# Mutating a minibinder against a Bacillales tartrate dehydratase

The site on this Bacillales tartrate dehydratase posed a problem of mixed chemistry: aromatic rings lay among acidic and other polar groups, across both helices and loops. A binder had to cover the greasy surfaces without stranding the polar ones.

The target sequence, possibly one domain of the protein, was: MVFNTNTSEKYLPRNKYDFSRVNHLKSMNRSELSFLLPGLMEWIQDMNWPIATEVAELLLTFPNEIVPLVKDVLDTNDDVWKYWCLECLVKRFPVEFQMQLKDDLVRLVENPTTGEKLEELDQIARETLLFL

The starting 88-residue minibinder was: GLSAREKLILKMPKEPIENIEELSPENKRSYHRFLLSRLEDLENFEANDLENEEQREVIEEKKEIIREQLRIVEKYMKEDEEEEKRKQ

Co-folded model of the target and the binder:
């Protein structure tokens, strides 16, 4: 499968109410879905979006592929997006994948930015680290 | 004061989906799961975190909107189930 912009337009949600596209994604095979995961990560920027919970559940079935995508989000300035990635994905990962994020979680505890502190990312990171 | 999570949950818009009946049966189930998740979040606000009666009133208003949406989507989900039974 060749992934491109036209392929993304066929399969990614078009808006925050696009349940039909999200439900179709659930029927796709894993190799097809893996190319769409970076685009799907954007749909959990706000868990108040109606489709966001279903997208998060789908992302959770790909923990190995999602770890590097979470690291990418942690490199942005969108602290709310970081919060939802930690709360809805990382906190719910099997331990072996949480361990792959251990240094990132330690950084959030020990050296959060002002915005990360405001969204209490140090607290959720500390909670996750307690069980590692 | 309100936690960061509570502040994010309170940013939820009050505007419901207007065309619930027009959703497919599968999409109604997806919306139903979303509504249940949001209601649970609002029900879990800690009383000690609330700073005033206005915040309490906003939370209760959001809960009531979600409960009405749940009533509507559940009505149509039951109609979907009855229609499927008639076809069998």
């Amino acid at each position: 499968m060749v992934f491109n912009t036209n392929t993304s337009e066929k399969y990614l949600p078009r808006n925050k109410y696009d349940f039909s596209r999200v439900n179709h994604l659930k029927s796709m095979n894993r190799s097809e879905l893996s190319f769409l995961l970076p685009g799907l990560m954007e749909w959990i920027q706000d868990m108040n979006w109606p489709i966001a919970t279903e997208v998060a559940e789908l992302l959770l079935t790909f923990p190995n592929e999602i770890v590097p995508l979470v690291k990418d989000v942690l490199d942005t300035n969108d602290d709310v997006w970081k919060y939802w990635c930690l709360e809805c994905l990382v906190k719910r990962f099997p331990v072996e994948f949480q361990m792959q994020l251990k240094d990132d979680l330690v950084r959030l505890v020990e050296n959060p930015t002002t915005g990360e502190k405001l969204e209490e990312l140090d607290q959720i990171a500390r909670e996750t680290l307690l069980f590692l | 004061g309100l936690s960061a999570r509570e502040k994010l949950i309170l940013k939820m818009p009050k505007e419901p989906i207007e065309n619930i009946e027009e959703l497919s049966p599968e999409n109604k189930r997806s919306y139903h799961r979303f509504l249940l998740s949001r209601l649970e979040d609002l029900e879990n606000f800690e009383a000690n975190d609330l700073e005033n009666e206005e915040q309490r009133e906003v939370i209760e208003e959001k809960k009531e909107i979600i409960r009405e949406q749940l009533r509507i989507v559940e009505k149509y989900m039951k109609e979907d189930e009855e229609e499927e039974k008639r076809k069998q």

All structures and binding effects described here were computed predictions, not measurements. Each design was made from, and compared with, the incumbent, meaning the best design up to that point. Mutations always refer to the binder.

## 1. S30G

Ser30, in the binder's second helix, lay against target Phe19 and Glu54 and hydrogen-bonded to Asn23. The calculation strongly favored glycine, and this design became the incumbent.

Gly30 only grazed Phe19, and the binder shifted. Its Ala4 left target Glu119 and Glu120 for Glu87, its Leu8 reached Met47, and its Lys11 formed a salt bridge with Glu119. Removing the side chain probably let the whole binder seat better.

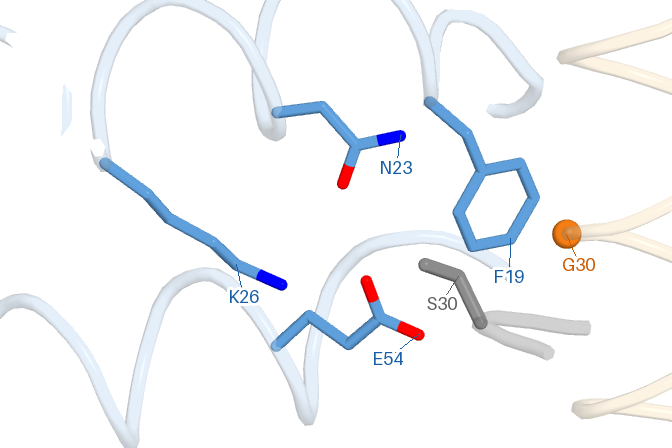
S30G near target Phe19, Asn23, Lys26 and Glu54, with the old side chain gray, the new one orange and target residues blue. Here and below, any dashes link polar atoms that lie close in one sampled model; the text follows the consensus of the predictions, so the two can differ.

## 2. E26Y, N27L, F34V

In the second helix, Glu26 touched target Ser20 and hydrogen-bonded to Asn23, Asn27 bonded to the backbone of Tyr17, Phe19 and Ser20, and Phe34 covered Asn48 and Pro50. The design ranked far worse.

No reliable binding arrangement emerged. Leucine cannot make asparagine's side-chain hydrogen bonds and valine covers less than phenylalanine, but the blame could not be divided.

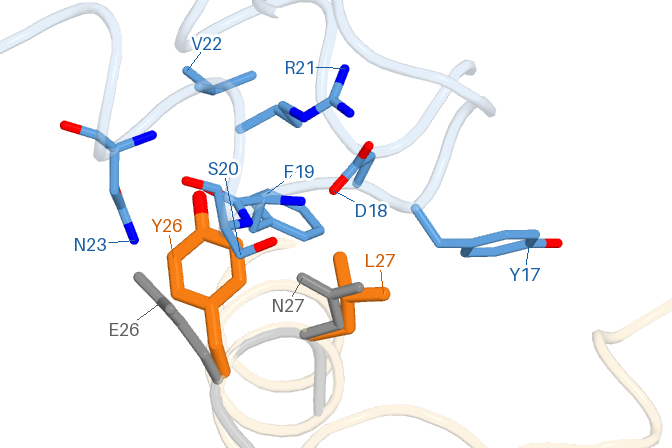
E26Y and N27L overlaid on the incumbent's pose, beside target Tyr17 through Asn23.

## 3. L2A, L8N, E26Y

Binder Leu2 made a backbone hydrogen bond to target Glu120. Leu8, in the first helix, rested on Met47 and Trp84 and bonded through backbone to Asn48, while Glu26 met Ser20 and Asn23. Together the mutations were predicted to weaken binding.

Ala2 scarcely reached Glu120, and Tyr26 added contact with Phe19. Asn8 still met Asn48 and Trp84 but left Met47, as did binder Arg38. Reduced hydrophobic cover was one plausible cause.

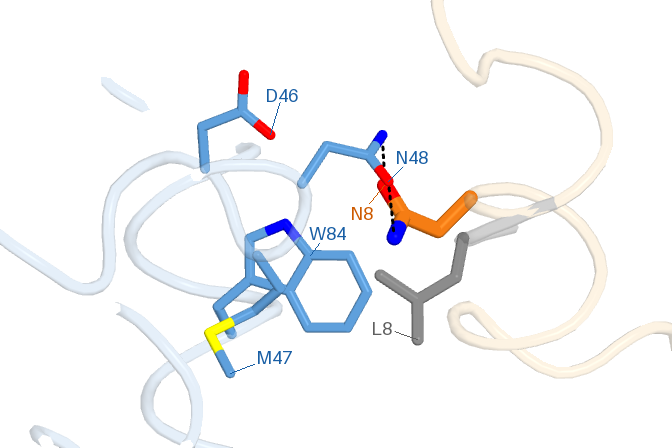
L8N beside target Asp46, Met47, Asn48 and Trp84.

## 4. S3R

Ser3, early in the first helix, brushed target Tyr83. With arginine there, the ranking was essentially unchanged and the incumbent stayed.

Arg3 formed a salt bridge with target Glu120, binder Lys7 formed one with Glu119, and Lys11 gained a backbone bond to Asn48. Exposed ion pairs may barely repay the cost of shedding water.

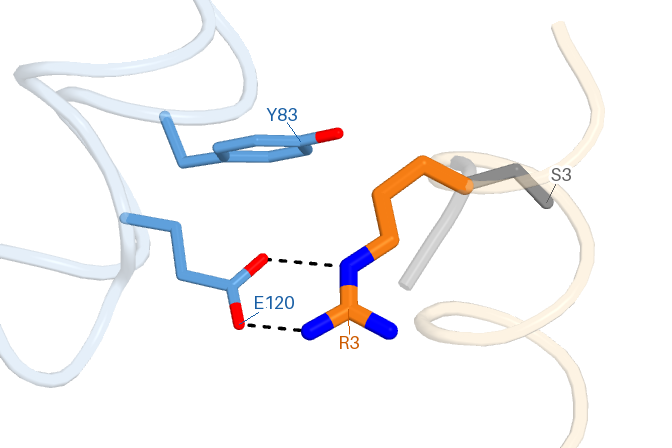
S3R with target Tyr83 and Glu120.

## 5. L23I

Leu23, in the loop before the second helix, leaned on target Tyr17. The calculation disfavored its isomer.

Ile23 still touched Tyr17, so the contacts did not explain the drop. Branching nearer the backbone may have suited the loop less well.

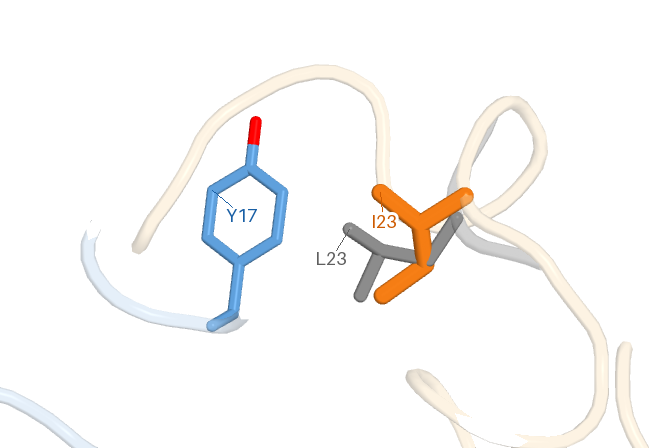
L23I next to target Tyr17.

## 6. P13S, R38E

Loop residue Pro13 sat against target Asn48, and Arg38, in the second helix, hydrogen-bonded to Asn48 and the Met47 backbone. This pair was strongly disfavored.

The binder's placement became uncertain. Glutamate cannot donate a hydrogen bond to a backbone carbonyl, and serine may have loosened the loop; either could have contributed.

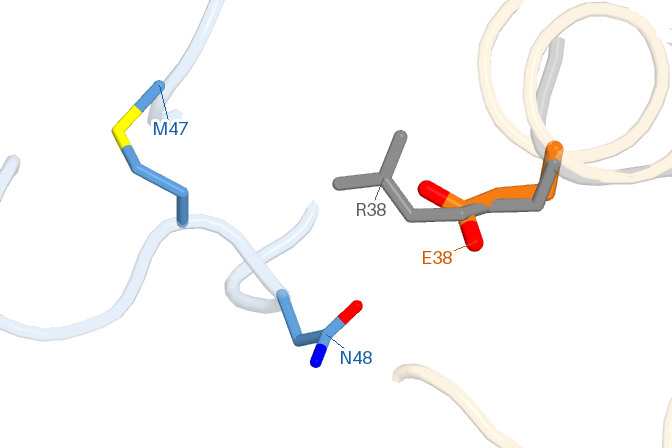
R38E overlaid on the incumbent's pose, near target Met47 and Asn48.

## 7. L23I, G30N

Binder Leu23 contacted target Tyr17, while Gly30 just skimmed Phe19. Replacing both gave a far worse ranking.

No dependable pose was found. L23I alone had done less harm, which implicated Asn30. Like the original serine, it probably took up room needed for a close approach.

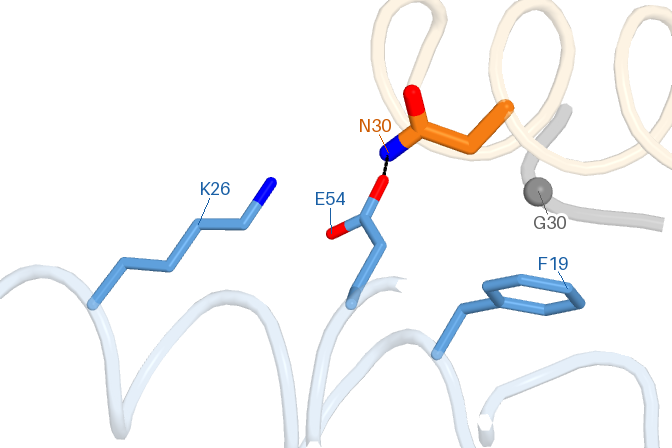
G30N with target Phe19, Lys26 and Glu54.

## 8. S3R, I17K

Binder Ser3 lightly touched target Tyr83, and the binder's loop residue Ile17 lay on target Tyr17. The pair was predicted to strengthen binding, and both mutations entered the incumbent.

Arg3 paired with Glu120, the extra Lys7 and Lys11 contacts of design 4 returned, and Lys17 stayed on Tyr17. Since S3R alone had been neutral, I17K apparently made the difference, at least alongside Arg3. Lysine can lay its carbon chain on a ring while keeping its charge in water, though the contacts did not establish a reason.

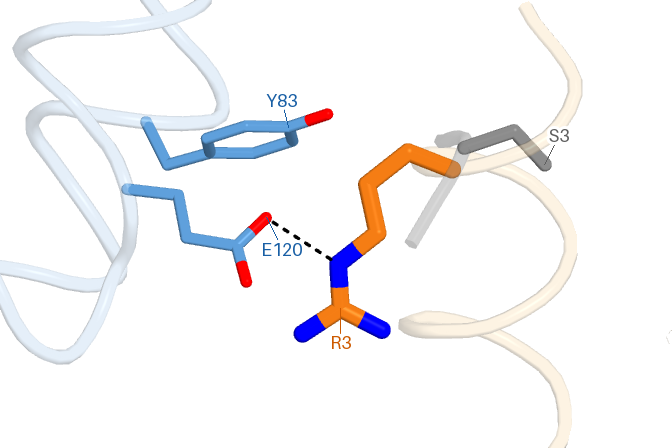
S3R alongside target Tyr83 and Glu120.

## 9. R5L, Y31F

Arg5, in the first helix, no longer had a stable target partner, while Tyr31, in the second, rested on target Tyr17 and Pro50. The calculation showed no real preference, so neither mutation was kept.

Leu5 also lacked a partner, and Phe31 retained both contacts. The ring seemed to matter more than its hydroxyl.

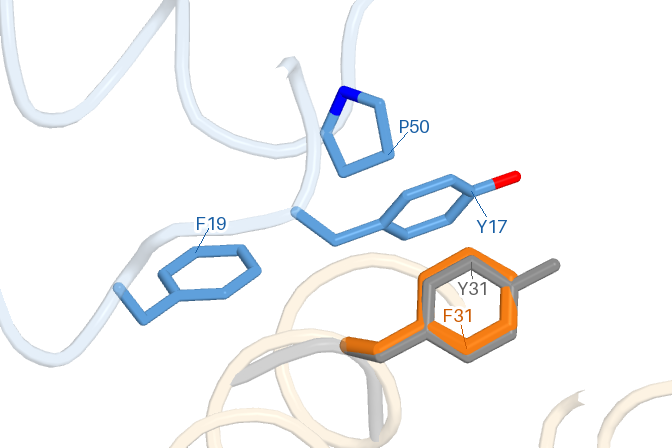
Y31F among target Tyr17, Phe19 and Pro50.

## 10. R3V, A4L, E26K

Binder Arg3 paired with target Glu120, Ala4 nestled against Trp84 and Glu87, and Glu26 met Ser20 and Asn23. Predicted binding weakened sharply.

The complex had no trustworthy pose. Leucine may have overfilled alanine's space, but the two accompanying charge changes prevented a firm attribution.

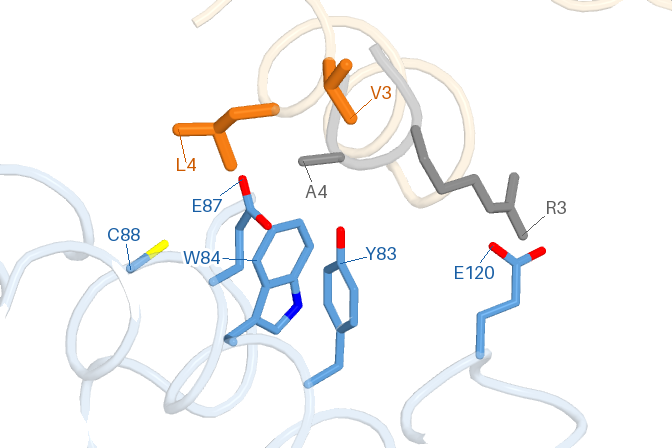
A4L and R3V near target Tyr83, Trp84, Glu87 and Glu120.

## 11. E26D, N27I, R33S

Along the second helix, Glu26 bonded to target Asn23, Asn27 to the Tyr17, Phe19 and Ser20 backbone, and Arg33 paired with Glu54. The result ranked far below the incumbent.

The binder could not be placed with confidence. Shortening two polar side chains and making the other hydrophobic probably disrupted several anchors at once.

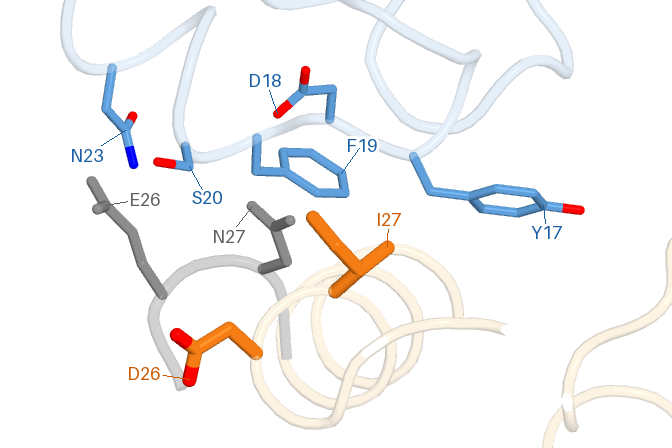
N27I and E26D beside target Tyr17, Asp18, Phe19, Ser20 and Asn23.

## 12. K11M, N27H

Lys11, in the first helix, had a salt bridge to target Glu119 and a backbone bond to Asn48. Asn27 touched Asp18 and bonded to the neighboring target backbone. The calculation heavily disfavored the replacements.

Met11 kept Asn48 but lost the salt bridge. His27 pressed against Tyr17 through Ser20 and added hydrogen bonds to Asp18 and Ser20, yet lost the Phe19 backbone bond. The added contacts may not have offset the lost charge or a poorer fit.

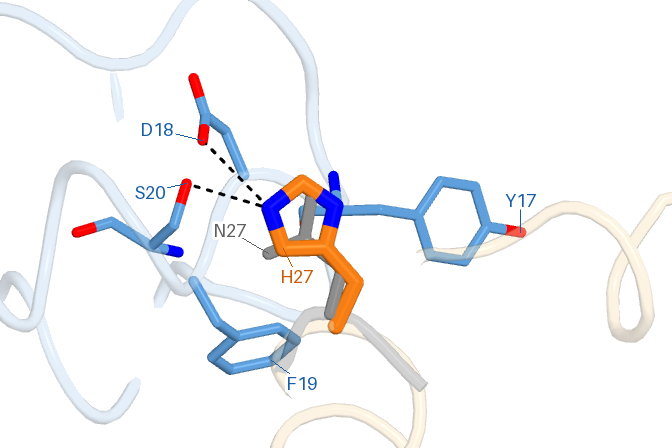
N27H with target Tyr17, Asp18, Phe19 and Ser20.

## 13. K7Y

Lys7, in the first helix, stretched across target Tyr83 and Trp84 and paired with Glu119. Tyrosine ranked worse.

Tyr7 held no lasting contact, and the salt bridges of binder Arg3 and Lys11 also vanished. Lysine's flexible chain and charged tip apparently suited this aromatic, acidic patch better than a rigid ring.

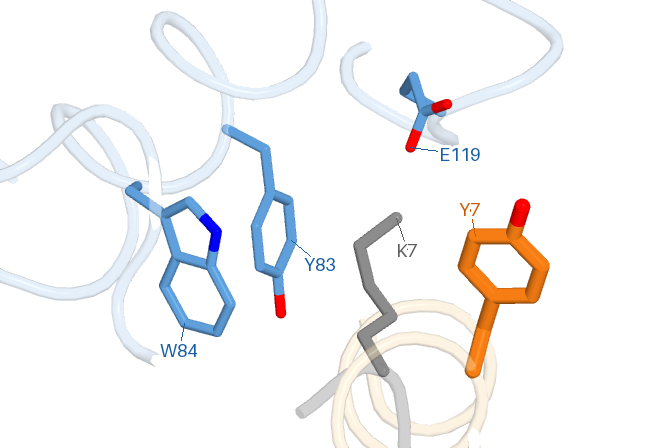
K7Y near target Tyr83, Trp84 and Glu119.

## 14. I59V, I65V

Both isoleucines belonged to the third helix and had no persistent target contact. Trimming them left predicted binding about level, and the incumbent stood.

The valines stayed off the interface too. Binder Lys11 lost its bond to target Asn48 and Pro13 its contact there, suggesting these were dispensable.

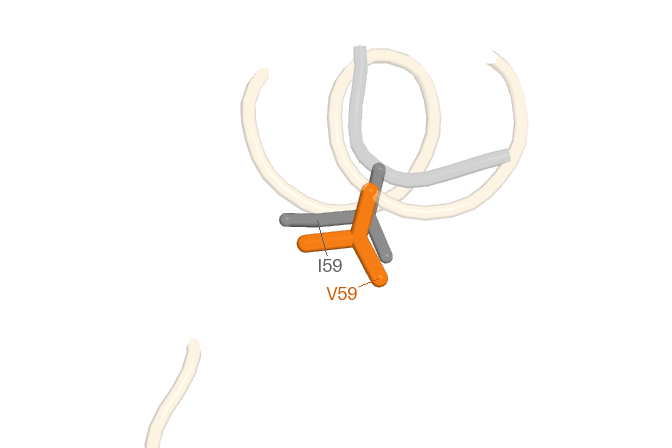
I59V, with no target residue close enough to draw.

## 15. L8V, R38Y

Binder Leu8 contacted target Met47, Asn48 and Trp84, while Arg38 hydrogen-bonded to Met47 and Asn48. The calculation disfavored this design.

Val8 reached only Trp84, and Tyr38 merely brushed Asn48. Binder Arg3, Ala4 and Pro13 also lost contacts. Both mutations likely loosened the hold on the Met47 loop.

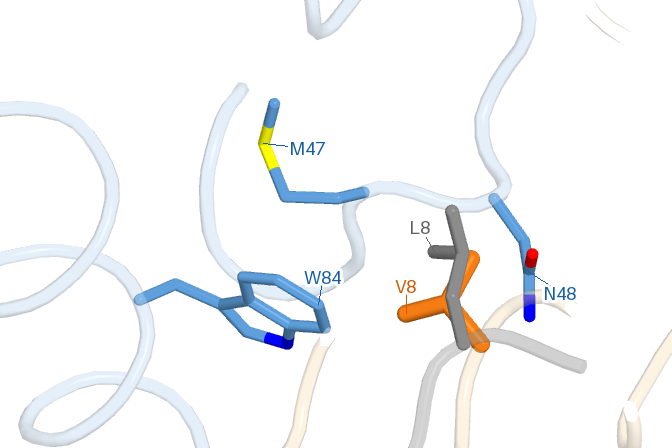
L8V beside target Met47, Asn48 and Trp84.

## 16. R3E, Y31W, R38A

Binder Arg3 paired with target Glu120, Tyr31 lay on Tyr17 and Pro50, and Arg38 bonded to Met47 and Asn48. A large loss of binding was predicted.

No convincing pose remained. Charge repulsion at Glu120, tryptophan's bulk and the removal of Arg38's hydrogen bonds were all possible causes.

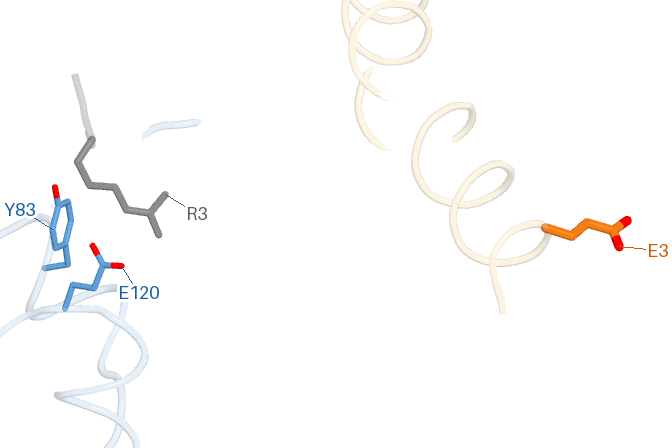
R3E overlaid on the incumbent's pose, near target Tyr83 and Glu120.

## 17. Y31F, E64A, R67K

Binder Tyr31 touched target Tyr17 and Pro50; Glu64 and Arg67, in the third helix, had no regular partners. The design ranked about even and was not adopted.

Phe31 again preserved the ring contacts, Ala64 and Lys67 stayed clear of the target, and binder Pro13 left Asn48. The hydroxyl once more looked optional.

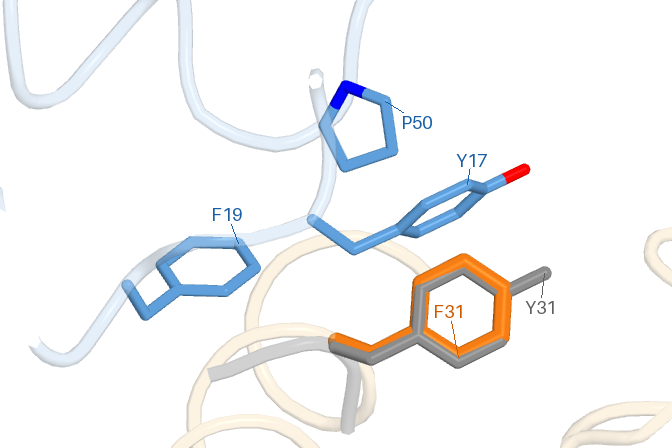
Y31F with target Tyr17, Phe19 and Pro50.

## 18. D41M, D49Y, E64A

Asp41 and Asp49, in the second helix, and Glu64, in the third, made no sustained target contact. The calculation favored this design, which became the incumbent.

None of the new residues engaged the target, and binder Pro13 and Phe34 lost touch with Asn48, so contacts did not explain the gain. Removing three negative charges may have eased repulsion from the acidic site. E64A had appeared in the neutral design 17, but no mutation here was tested alone.

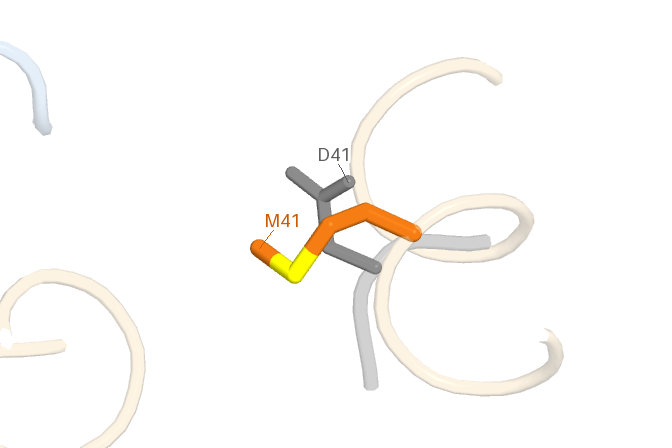
D41M, with no target residue near enough to show.

## 19. L8E

Binder Leu8 rested on target Met47 and Trp84, with a backbone bond to Asn48. Glutamate ranked far worse.

Glu8 made no stable contact, although binder Phe34 regained Asn48. A carboxylate was probably too costly to bury against methionine and tryptophan.

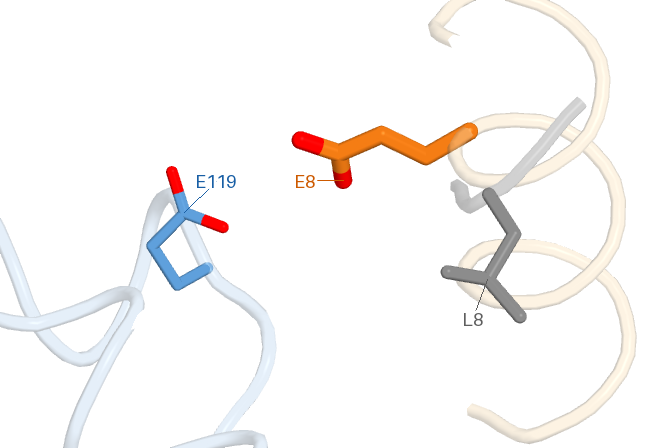
L8E near target Glu119, with the earlier binder overlaid on the new pose.

## What the predictions favored

Design 18 was the best overall, carrying S3R, I17K, S30G, D41M, D49Y and E64A. It ranked far better than the start, with a confidently predicted interface.

Its sequence was: GLRAREKLILKMPKEPKENIEELSPENKRGYHRFLLSRLEMLENFEANYLENEEQREVIEEKKAIIREQLRIVEKYMKEDEEEEKRKQ

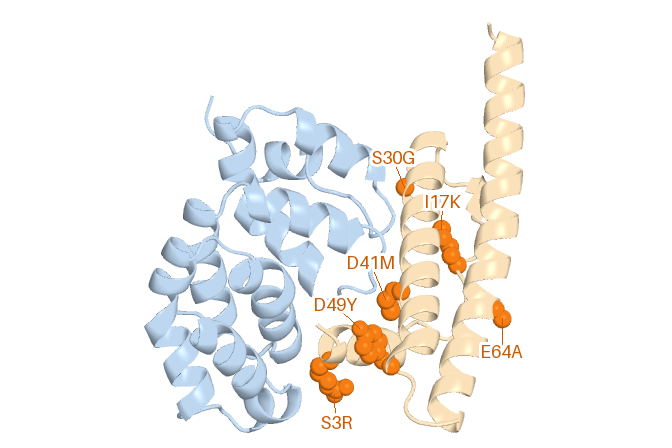
The final complex, with the target pale blue, the binder pale orange and side chains differing from the start as orange spheres.

On the first helix, the predictions favored leucine at binder position 8 against target Met47 and Trp84, and lysine at 7 across Tyr83 and Trp84 to Glu119. Small Ala4 fitted by Trp84 and Glu87. Arg3 complemented Glu120 but brought no gain alone. In the binder's loop, Lys17 and Leu23 were the preferred cover for target Tyr17.

On the second helix, the calculation favored glycine at 30 near target Phe19 and accepted tyrosine or phenylalanine at 31, with Phe34 also covering Pro50. The polar anchors were Glu26 to target Asn23, Asn27 to the backbone around Phe19, Arg33 to Glu54, and Arg38 to Met47 and Asn48. Every design replacing one ranked worse, though always with other mutations present.

The predictions argued against a side chain at 30, a polar or shorter residue at 8, tyrosine at 7 and isoleucine at 23. More tentatively, they favored a binder with fewer acidic residues, even away from the interface.